Researcher: The target is a DUF1652 domain-containing protein from Pseudomonas: MYSKPDIQRILETAFLPSKCECVVSGNDSFSVKLINPASGDIELYVAAISWSELSTSRSIAKLVLSLKEQRDLMGKMELSMKRLG

The starting nanobody, numbered sequentially, is: QVQLQESGGGLVQAGGSLRLSCAASGRTTSNFVMGWFRQAPGKEREFVAAIGSSGSTTKYVDSVKGRFTISRDNSKNTVYLEMNSLKPEDTAVYYCGAVTREPLPDGGSETSYYWGQGTQVTVSS

The predicted pose of the binder on its target:
Amino acid sequence: MYSKPDIQRILETAFLPSKCECVVSGNDSFSVKLINPASGDIELYVAAISWSELSTSRSIAKLVLSLKEQRDLMGKMELSMKRLG
Amino acid sequence: QVQLQESGGGLVQAGGSLRLSCAASGRTTSNFVMGWFRQAPGKEREFVAAIGSSGSTTKYVDSVKGRFTISRDNSKNTVYLEMNSLKPEDTAVYYCGAVTREPLPDGGSETSYYWGQGTQVTVSS
């Protein structure tokens, strides 16, 4: 069982070199904001993530992987739209 | 697999509003990134907007910021583009797009893209 501070520490270090800001957004939820350290642009923002769904190391790892995937896909969508022939 | 069908295009006077819809079928798209692009006559296609799977992350081309809003309803497998304060330069064919990561049998993955057929938006002065 991970504490909320432990989960926050894991998330805030999982996306380096991108800056990860975890913000409590209610009694049992938080948001994640990934920020490009060079430009300051927001790479991804996900709200209303439940703390109760992050009870195991596997569930935390799944969240990290899904956030990395969504960040990548947002970039690919923007680039793909510019290149459609 | 996945088919995308746009609707809601048409003719509108400058300053008017339109709402485009893009319905996905074949399978759920709840974990896809969805978006819109457009192509005006004589111009290259351009990115308009994208939205992440949760609906919380959005990105817009600068020329539409503050006027267009992308949104999604995952229970309906549908993405929307609300277009307000339309200008003649917004005249274009608007295309819906989707992108996702597909697992491969060997444990790897690949990126898959899906596109709609487009819907015409015409803004008269």
């Amino acid at each position: 069982m991970y504490s909320k501070p432990d989960i926050q520490r894991i998330l805030e270090t999982a996306f380096l070199p991108s800056k990860c800001e975890c913000v409590v957004s209610g009694n049992d939820s938080f948001s994640v904001k990934l920020i490009n350290p060079a430009s300051g642009d927001i790479e991804l923002y996900v709200a209303a993530i439940s703390w109760s769904e992050l009870s195991t190391s596997r569930s935390i790892a799944k969240l990290v992987l899904s956030l990395k995937e969504q960040r990548d896909l947002m970039g690919k969508m923007e680039l793909s739209m510019k290149r459609l022939g | 697999q996945v088919q995308l069908q746009e609707s809601g295009g048409g003719l509108v006077q400058a300053g008017g509003s339109l709402r485009l819809s893009c319905a996905a079928s074949g399978r759920t798209t709840s974990n896809f990134v969805m978006g819109w692009f457009r192509q005006a006559p004589g111009k290259e296609r351009e990115f308009v907007a994208a939205i992440g799977s949760s609906g919380s992350t959005t990105k817009y081309v600068d020329s539409v910021k503050g006027r267009f809003t992308i949104s999604r309803d995952n229970s309906k497998n549908t993405v929307y583009l609300e277009m307000n304060s339309l200008k003649p330069e917004d005249t274009a064919v608007y295309y819906c797009g989707a992108v996702t990561r597909e697992p491969l049998p060997d444990g790897g993955s690949e990126t898959s893209y899906y596109w709609g057929q487009g819907t015409q938006v015409t803004v008269s002065s």

Modeller: Every structure and every change in binding here is a computed prediction, not a measurement.

Researcher: In CDR1, the backbone of the nanobody's N31 hydrogen-bonds to the target's Q70. What does N31I do?

Modeller: It scores far below the starting sequence and has no reliable pose. Isoleucine keeps the backbone group that made the bond, so the contacts don't explain this. A branched, nonpolar side chain may disturb the loop's shape.

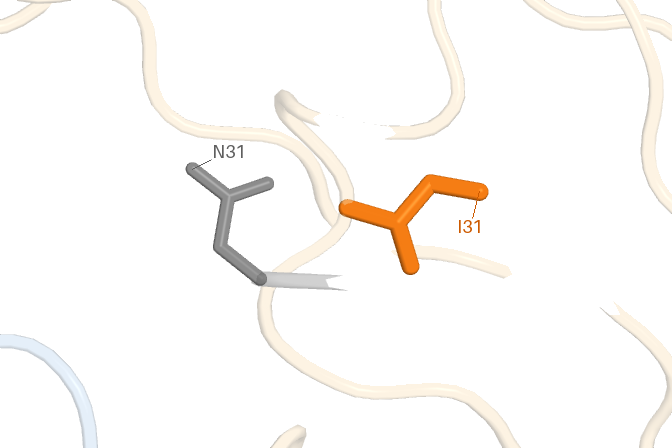
N31I is overlaid on the earlier pose with no target residue near enough to draw; close-ups show old side chains in gray, new ones in orange and target residues in blue. Throughout, dashed lines are the polar contacts of just the one model drawn; the text counts only contacts that most of the models share.

Researcher: S53 in CDR2 bonds to the target's Q70 through both backbone and side chain. How about S53R?

Modeller: The mutant comes out level with the starting sequence, which remains the parent. R53 forms a salt bridge with the target's E69, rests against Q70 and keeps its backbone bond. The serine's side-chain bond and N31's bond to Q70 both disappear, so gains and losses probably cancel.

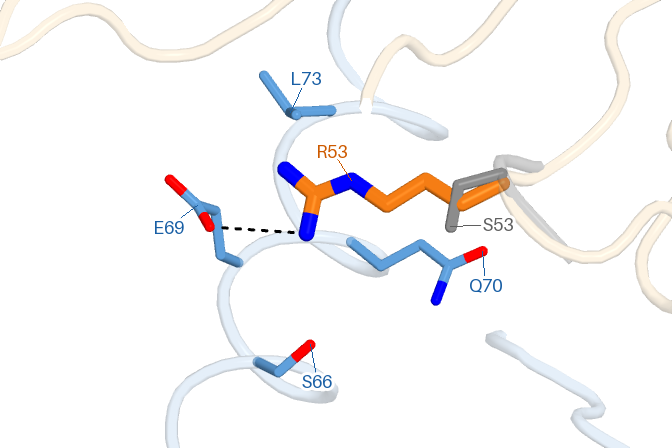
S53R is shown with the target's S66, E69, Q70 and L73.

Researcher: And T28D+T57V? T28 in CDR1 has no lasting contact, while T57 in CDR2 touches the target's L44 and M74 and hydrogen-bonds to its Y45 backbone.

Modeller: That pair scores below the parent sequence. D28 makes no steady contact either. V57 lies against L44 and Y45, but leaves M74 and has no hydroxyl for the hydrogen bond. That may cost something, though it can't be separated from the new charge in CDR1.

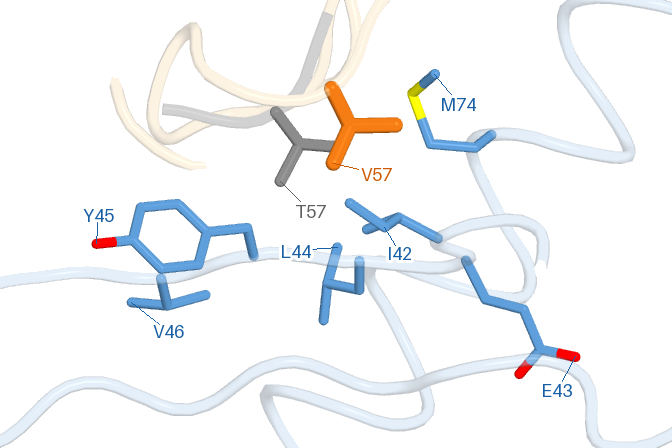
T57V is shown beside target residues I42 to V46 and M74.

Researcher: What about S53R and T57V within F32P+S53R+T57V+T111E? F32 in CDR1 has no steady contact, and T111 in CDR3 leans on the target's K76.

Modeller: This mutant scores above the parent sequence and takes its place. E111 adds a salt bridge to K76, and R53 pairs with E69. V57 nestles against the target's L44, V46 and Q70, while P32 stays off the interface. The nanobody's S56 gains a backbone bond with the target's A47, and framework residues F37 and R45 pick up E78 and M81, although N31 lets go of Q70 and V33 of M77. Matched charges and a closer fit along the target's strand plausibly help, but no single mutation can take the credit.

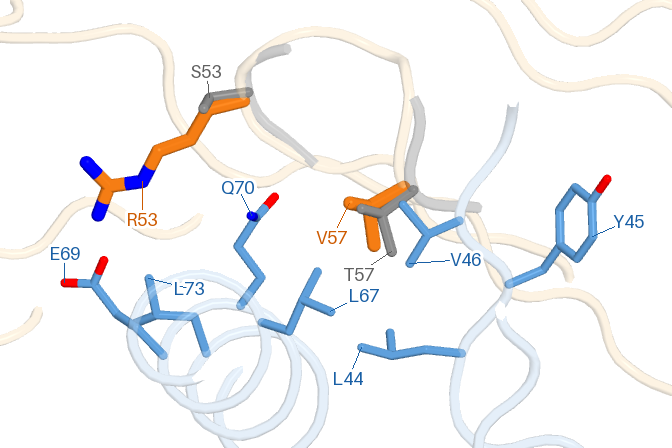
T57V and S53R are shown with the old binder overlaid on the new pose, near the target's L44, V46, E69 and Q70.

Researcher: From that new parent, how does M34F+S56G+S109R+E111L fare? M34 in CDR1 grazes the target's M77, S109 in CDR3 holds nothing steadily, and S56 and E111 have those links to A47 and K76.

Modeller: It falls far below the parent sequence. R109 finds a salt bridge with E69, and F34 still only brushes M77. L111 touches K76 but cannot pair with its charge, and G56 loses the A47 bond. The nanobody's F37, R45 and A50 also shed contacts. These losses seem to outweigh the added salt bridge.

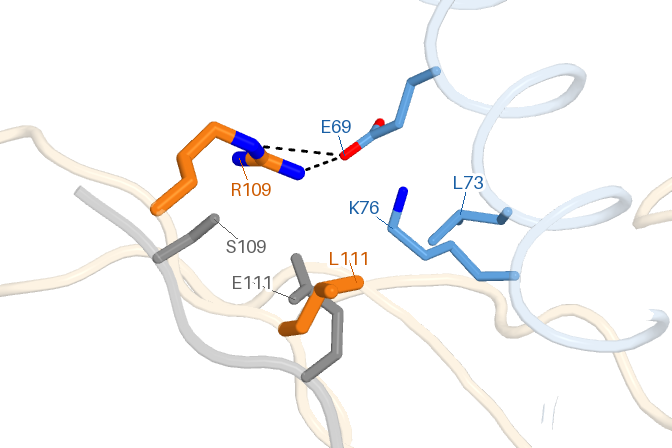
E111L and S109R are shown with the target's E69, L73 and K76.

Researcher: Next is K59Y+G97D. K59 in CDR2 lies against the target's E43 and forms a salt bridge with E78, and G97 at the base of CDR3 just reaches M77.

Modeller: The mutant scores far below the parent sequence, without a trustworthy pose. It removes a positive charge between two target glutamates and puts a negative one near a nonpolar methionine. Either could be unfavorable.

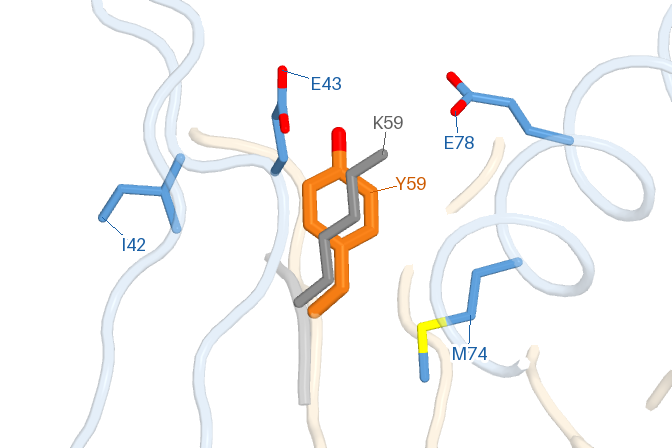
K59Y is shown with the target's I42, E43, M74 and E78.

Researcher: In CDR3, R101 touches the target's L73 and forms salt bridges with E69 and D72, though it sits near the positive K76. Y113 covers K76, M77 and S80. What happens with R101E+Y113M?

Modeller: Together they score below the parent sequence. M113 keeps the tyrosine's partners, whereas E101 loses both salt bridges and brings a negative charge close to E69. The charge reversal is the likelier cause, although it isn't tested alone.

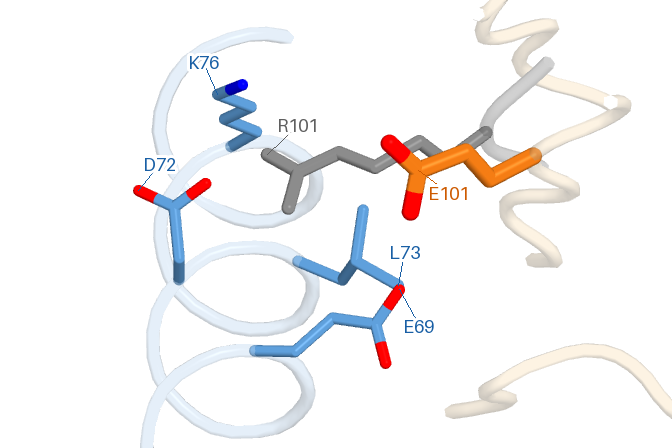
R101E is shown with the target's E69, D72, L73 and K76.

Researcher: A98 in CDR3 makes only glancing contact with the target's M77. What does A98Y give?

Modeller: It lands below the parent sequence. The ring adds no real contact with M77, and the nanobody's K59 slips off the target's E43. The extra bulk may shift the binder without filling anything useful.

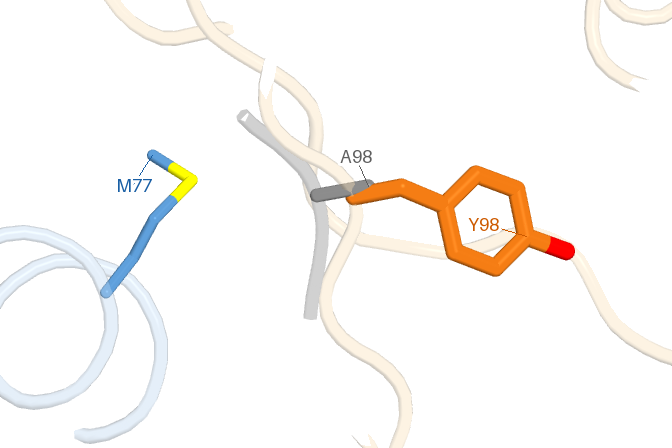
A98Y is shown with the target's M77.

Researcher: How about T58Q+Y113L? T58 in CDR2 pairs backbone to backbone with the target's Y45, and Y113 spans K76, M77 and S80.

Modeller: This one scores far below the parent sequence. Q58 preserves the backbone pairing, and L113 keeps M77 and S80 but no longer reaches K76. Leucine may cover the helix less well than tyrosine, but one lost contact hardly explains so large a drop, and Q58 may contribute.

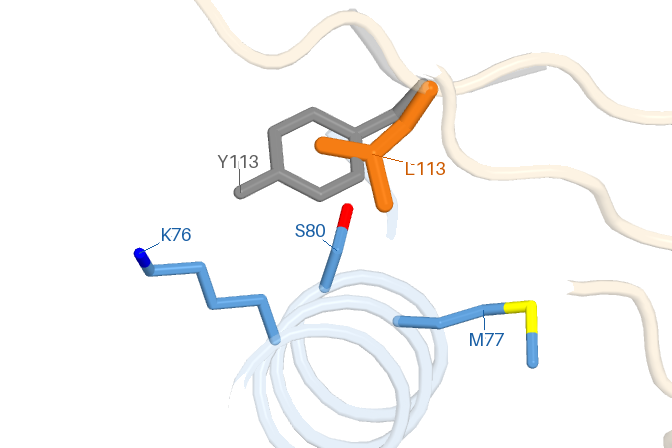
Y113L is shown with the target's K76, M77 and S80.

Researcher: What does K59Y do alone, given the lysine's contacts with the target's E43 and E78?

Modeller: It scores below the parent sequence. Y59 rests on I42 and E43, but the E78 salt bridge is gone and the nanobody's V57 leaves Q70. This acidic spot appears to prefer a positive charge to a ring. The drop is smaller than with K59Y+G97D, suggesting that D97 did additional harm.

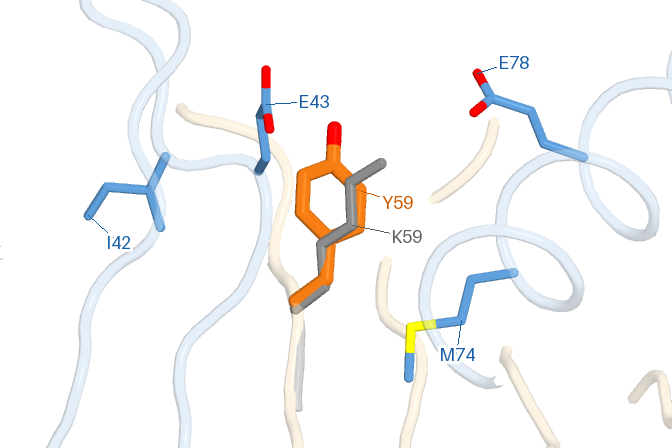
K59Y on its own is shown among the target's I42, E43, M74 and E78.

Researcher: S56 in CDR2 shares a backbone hydrogen bond with the target's A47. What about S56N?

Modeller: The mutant scores above the parent sequence and is carried forward. N56 keeps that bond and adds another, from its side chain to the A47 backbone. The amide probably reaches a partner that the shorter serine could not, and with only one mutation, the predicted gain belongs to it.

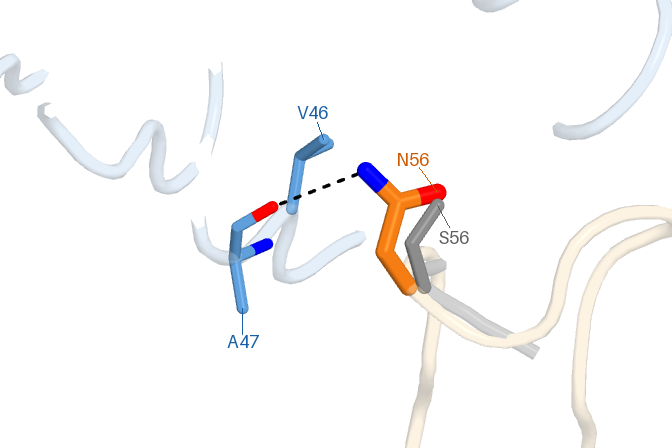
S56N is shown with the target's V46 and A47.

Researcher: Neither G55 in CDR2 nor D106 in CDR3 has a steady target contact. How does G55E+D106G compare?

Modeller: It comes in above the parent sequence and becomes the new parent. Neither new residue engages the target, though the neighboring N56 now also settles against the target's A47. A change in loop shape or flexibility is possible, but the contacts explain little.

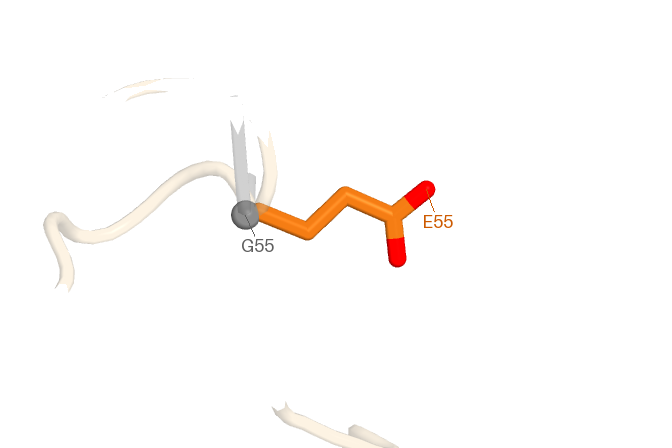
G55E is shown with no target residue near enough to draw.

Researcher: And S54V+G97L? S54 in CDR2 skims the target's Q70, as G97 does M77.

Modeller: The pair scores far below the parent sequence. V54 still hardly meets Q70. L97 does press against M77, but the nanobody's F37 loses E78, V99 loses L73, and R101 no longer lies snugly against E69. Leucine may wedge the surfaces apart. That would fit the G97D mutant too, though neither isolates position 97.

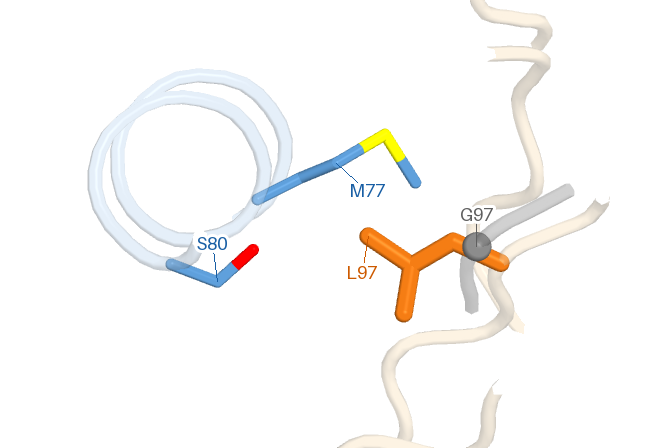
G97L is shown with the target's M77 and S80.

Researcher: G52 in CDR2 lightly touches the target's Q70 and M74. What happens with G52Y?

Modeller: It drops far below the parent sequence, and no dependable pose emerges. Glycine probably lets this loop lie close to the helix, leaving no room for a ring.

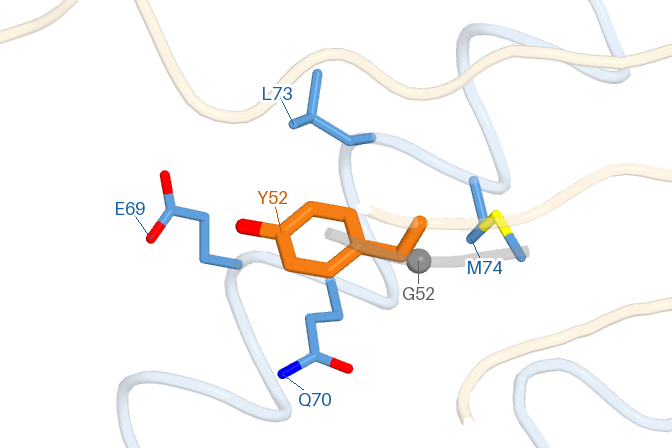
G52Y is shown with the target's E69, Q70, L73 and M74.

Researcher: What about T58L, where the nanobody's backbone pairs with the target's Y45?

Modeller: It scores about the same as the parent sequence, which stays in place. L58 keeps the pairing and adds side-chain contact with Y45, for no clear predicted benefit. The backbone seems to do most of the work here.

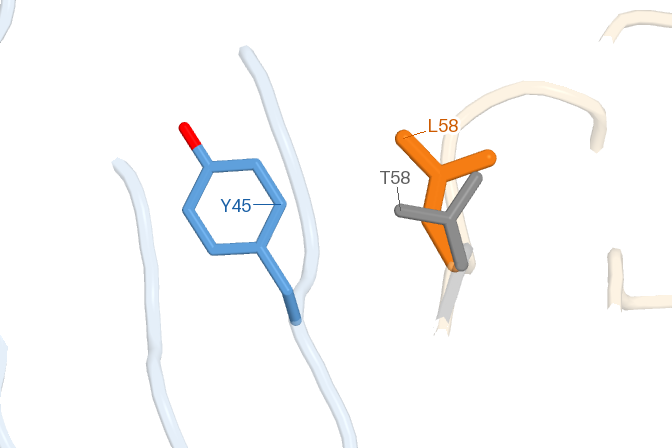
T58L is shown with the target's Y45.

Researcher: A50 in CDR2 sits against the target's M74. How does A50T+T58I do, changing it along with that Y45 partner?

Modeller: This mutant ends up far below the parent sequence. I58 retains the backbone pairing and T50 touches both M74 and M77, while R101 loses its close fit against E69. Since leucine is tolerated at 58, crowding by T50 is a reasonable suspect, but isoleucine branches differently and could share the blame.

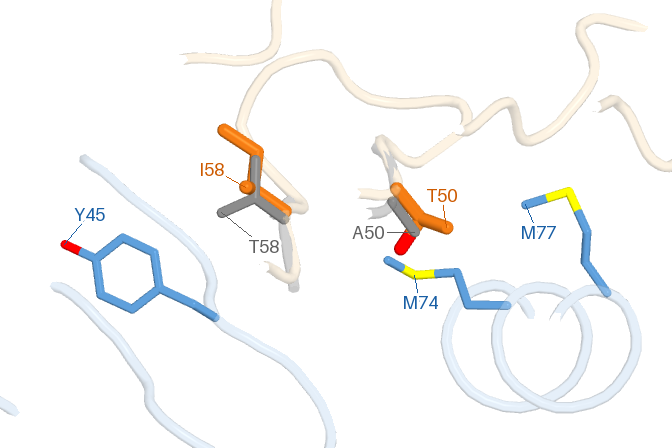
T58I and A50T are shown with the target's Y45, M74 and M77.

Researcher: What of A50T+G52Q+N56L+A98G? On the target, A50 contacts M74, G52 brushes Q70 and M74, N56 bonds to A47, and A98 grazes M77.

Modeller: It scores far below the parent sequence and has no convincing pose. The mutant enlarges two small residues facing the helix and removes the amide that bonds to A47. Crowding and lost hydrogen bonding would agree with the earlier mutants, but the individual effects can't be separated.

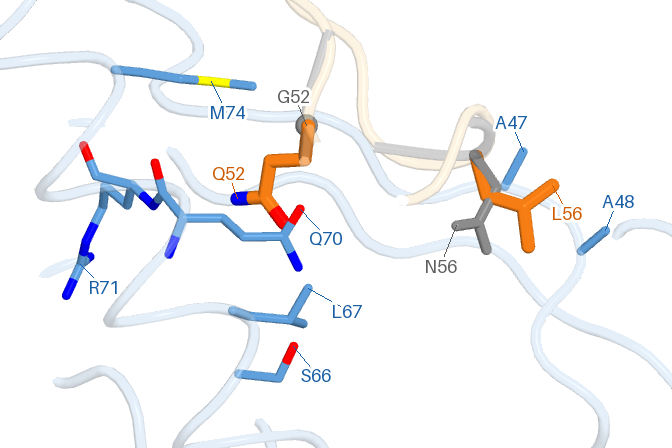
G52Q and N56L are overlaid on the earlier pose, near the target's A47, A48, Q70 and M74.

Researcher: Which sequence is best overall?

Modeller: The one carrying F32P+S53R+G55E+S56N+T57V+D106G+T111E, which scores far above the start and has a confidently predicted interface: QVQLQESGGGLVQAGGSLRLSCAASGRTTSNPVMGWFRQAPGKEREFVAAIGRSENVTKYVDSVKGRFTISRDNSKNTVYLEMNSLKPEDTAVYYCGAVTREPLPGGGSEESYYWGQGTQVTVSS

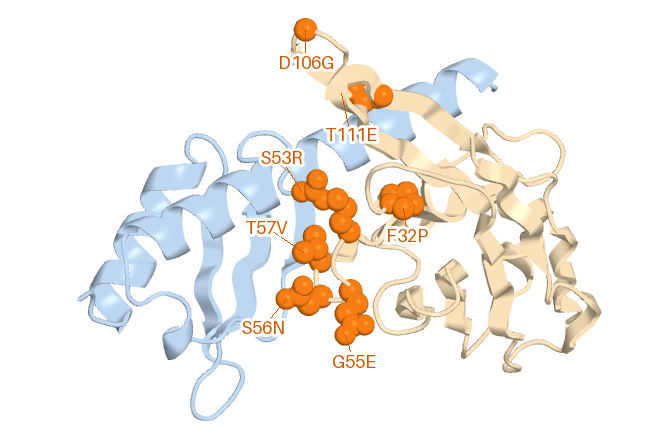
The final complex shows the target in pale blue, the binder in pale orange and the side chains that differ from the start as orange spheres.

Researcher: So what does this target want from a binder?

Modeller: The predictions favor nonpolar cover over the target's helical L73, M74, M77, M81 and L84. The nanobody supplies it through V33, A50, V99, Y113 and the framework's F37, R45 and W115. Around that patch they favor opposite charges, with binder R53 facing E69, R101 facing E69 and D72, K59 facing E78, and E111 facing K76.

Along the target's strand and adjoining loop, the favored arrangement is backbone pairing from binder position 58 to Y45, a compact nonpolar V57 against L44 and V46, and an asparagine at 56 bonding to A47.

The predictions argue against bulk at binder positions 52 and 98, and less certainly at 50 and 97, where larger residues appear only in combinations. They also disfavor isoleucine at 31 and giving up the salt bridges. An added contact seems worth little if it loosens the existing ones.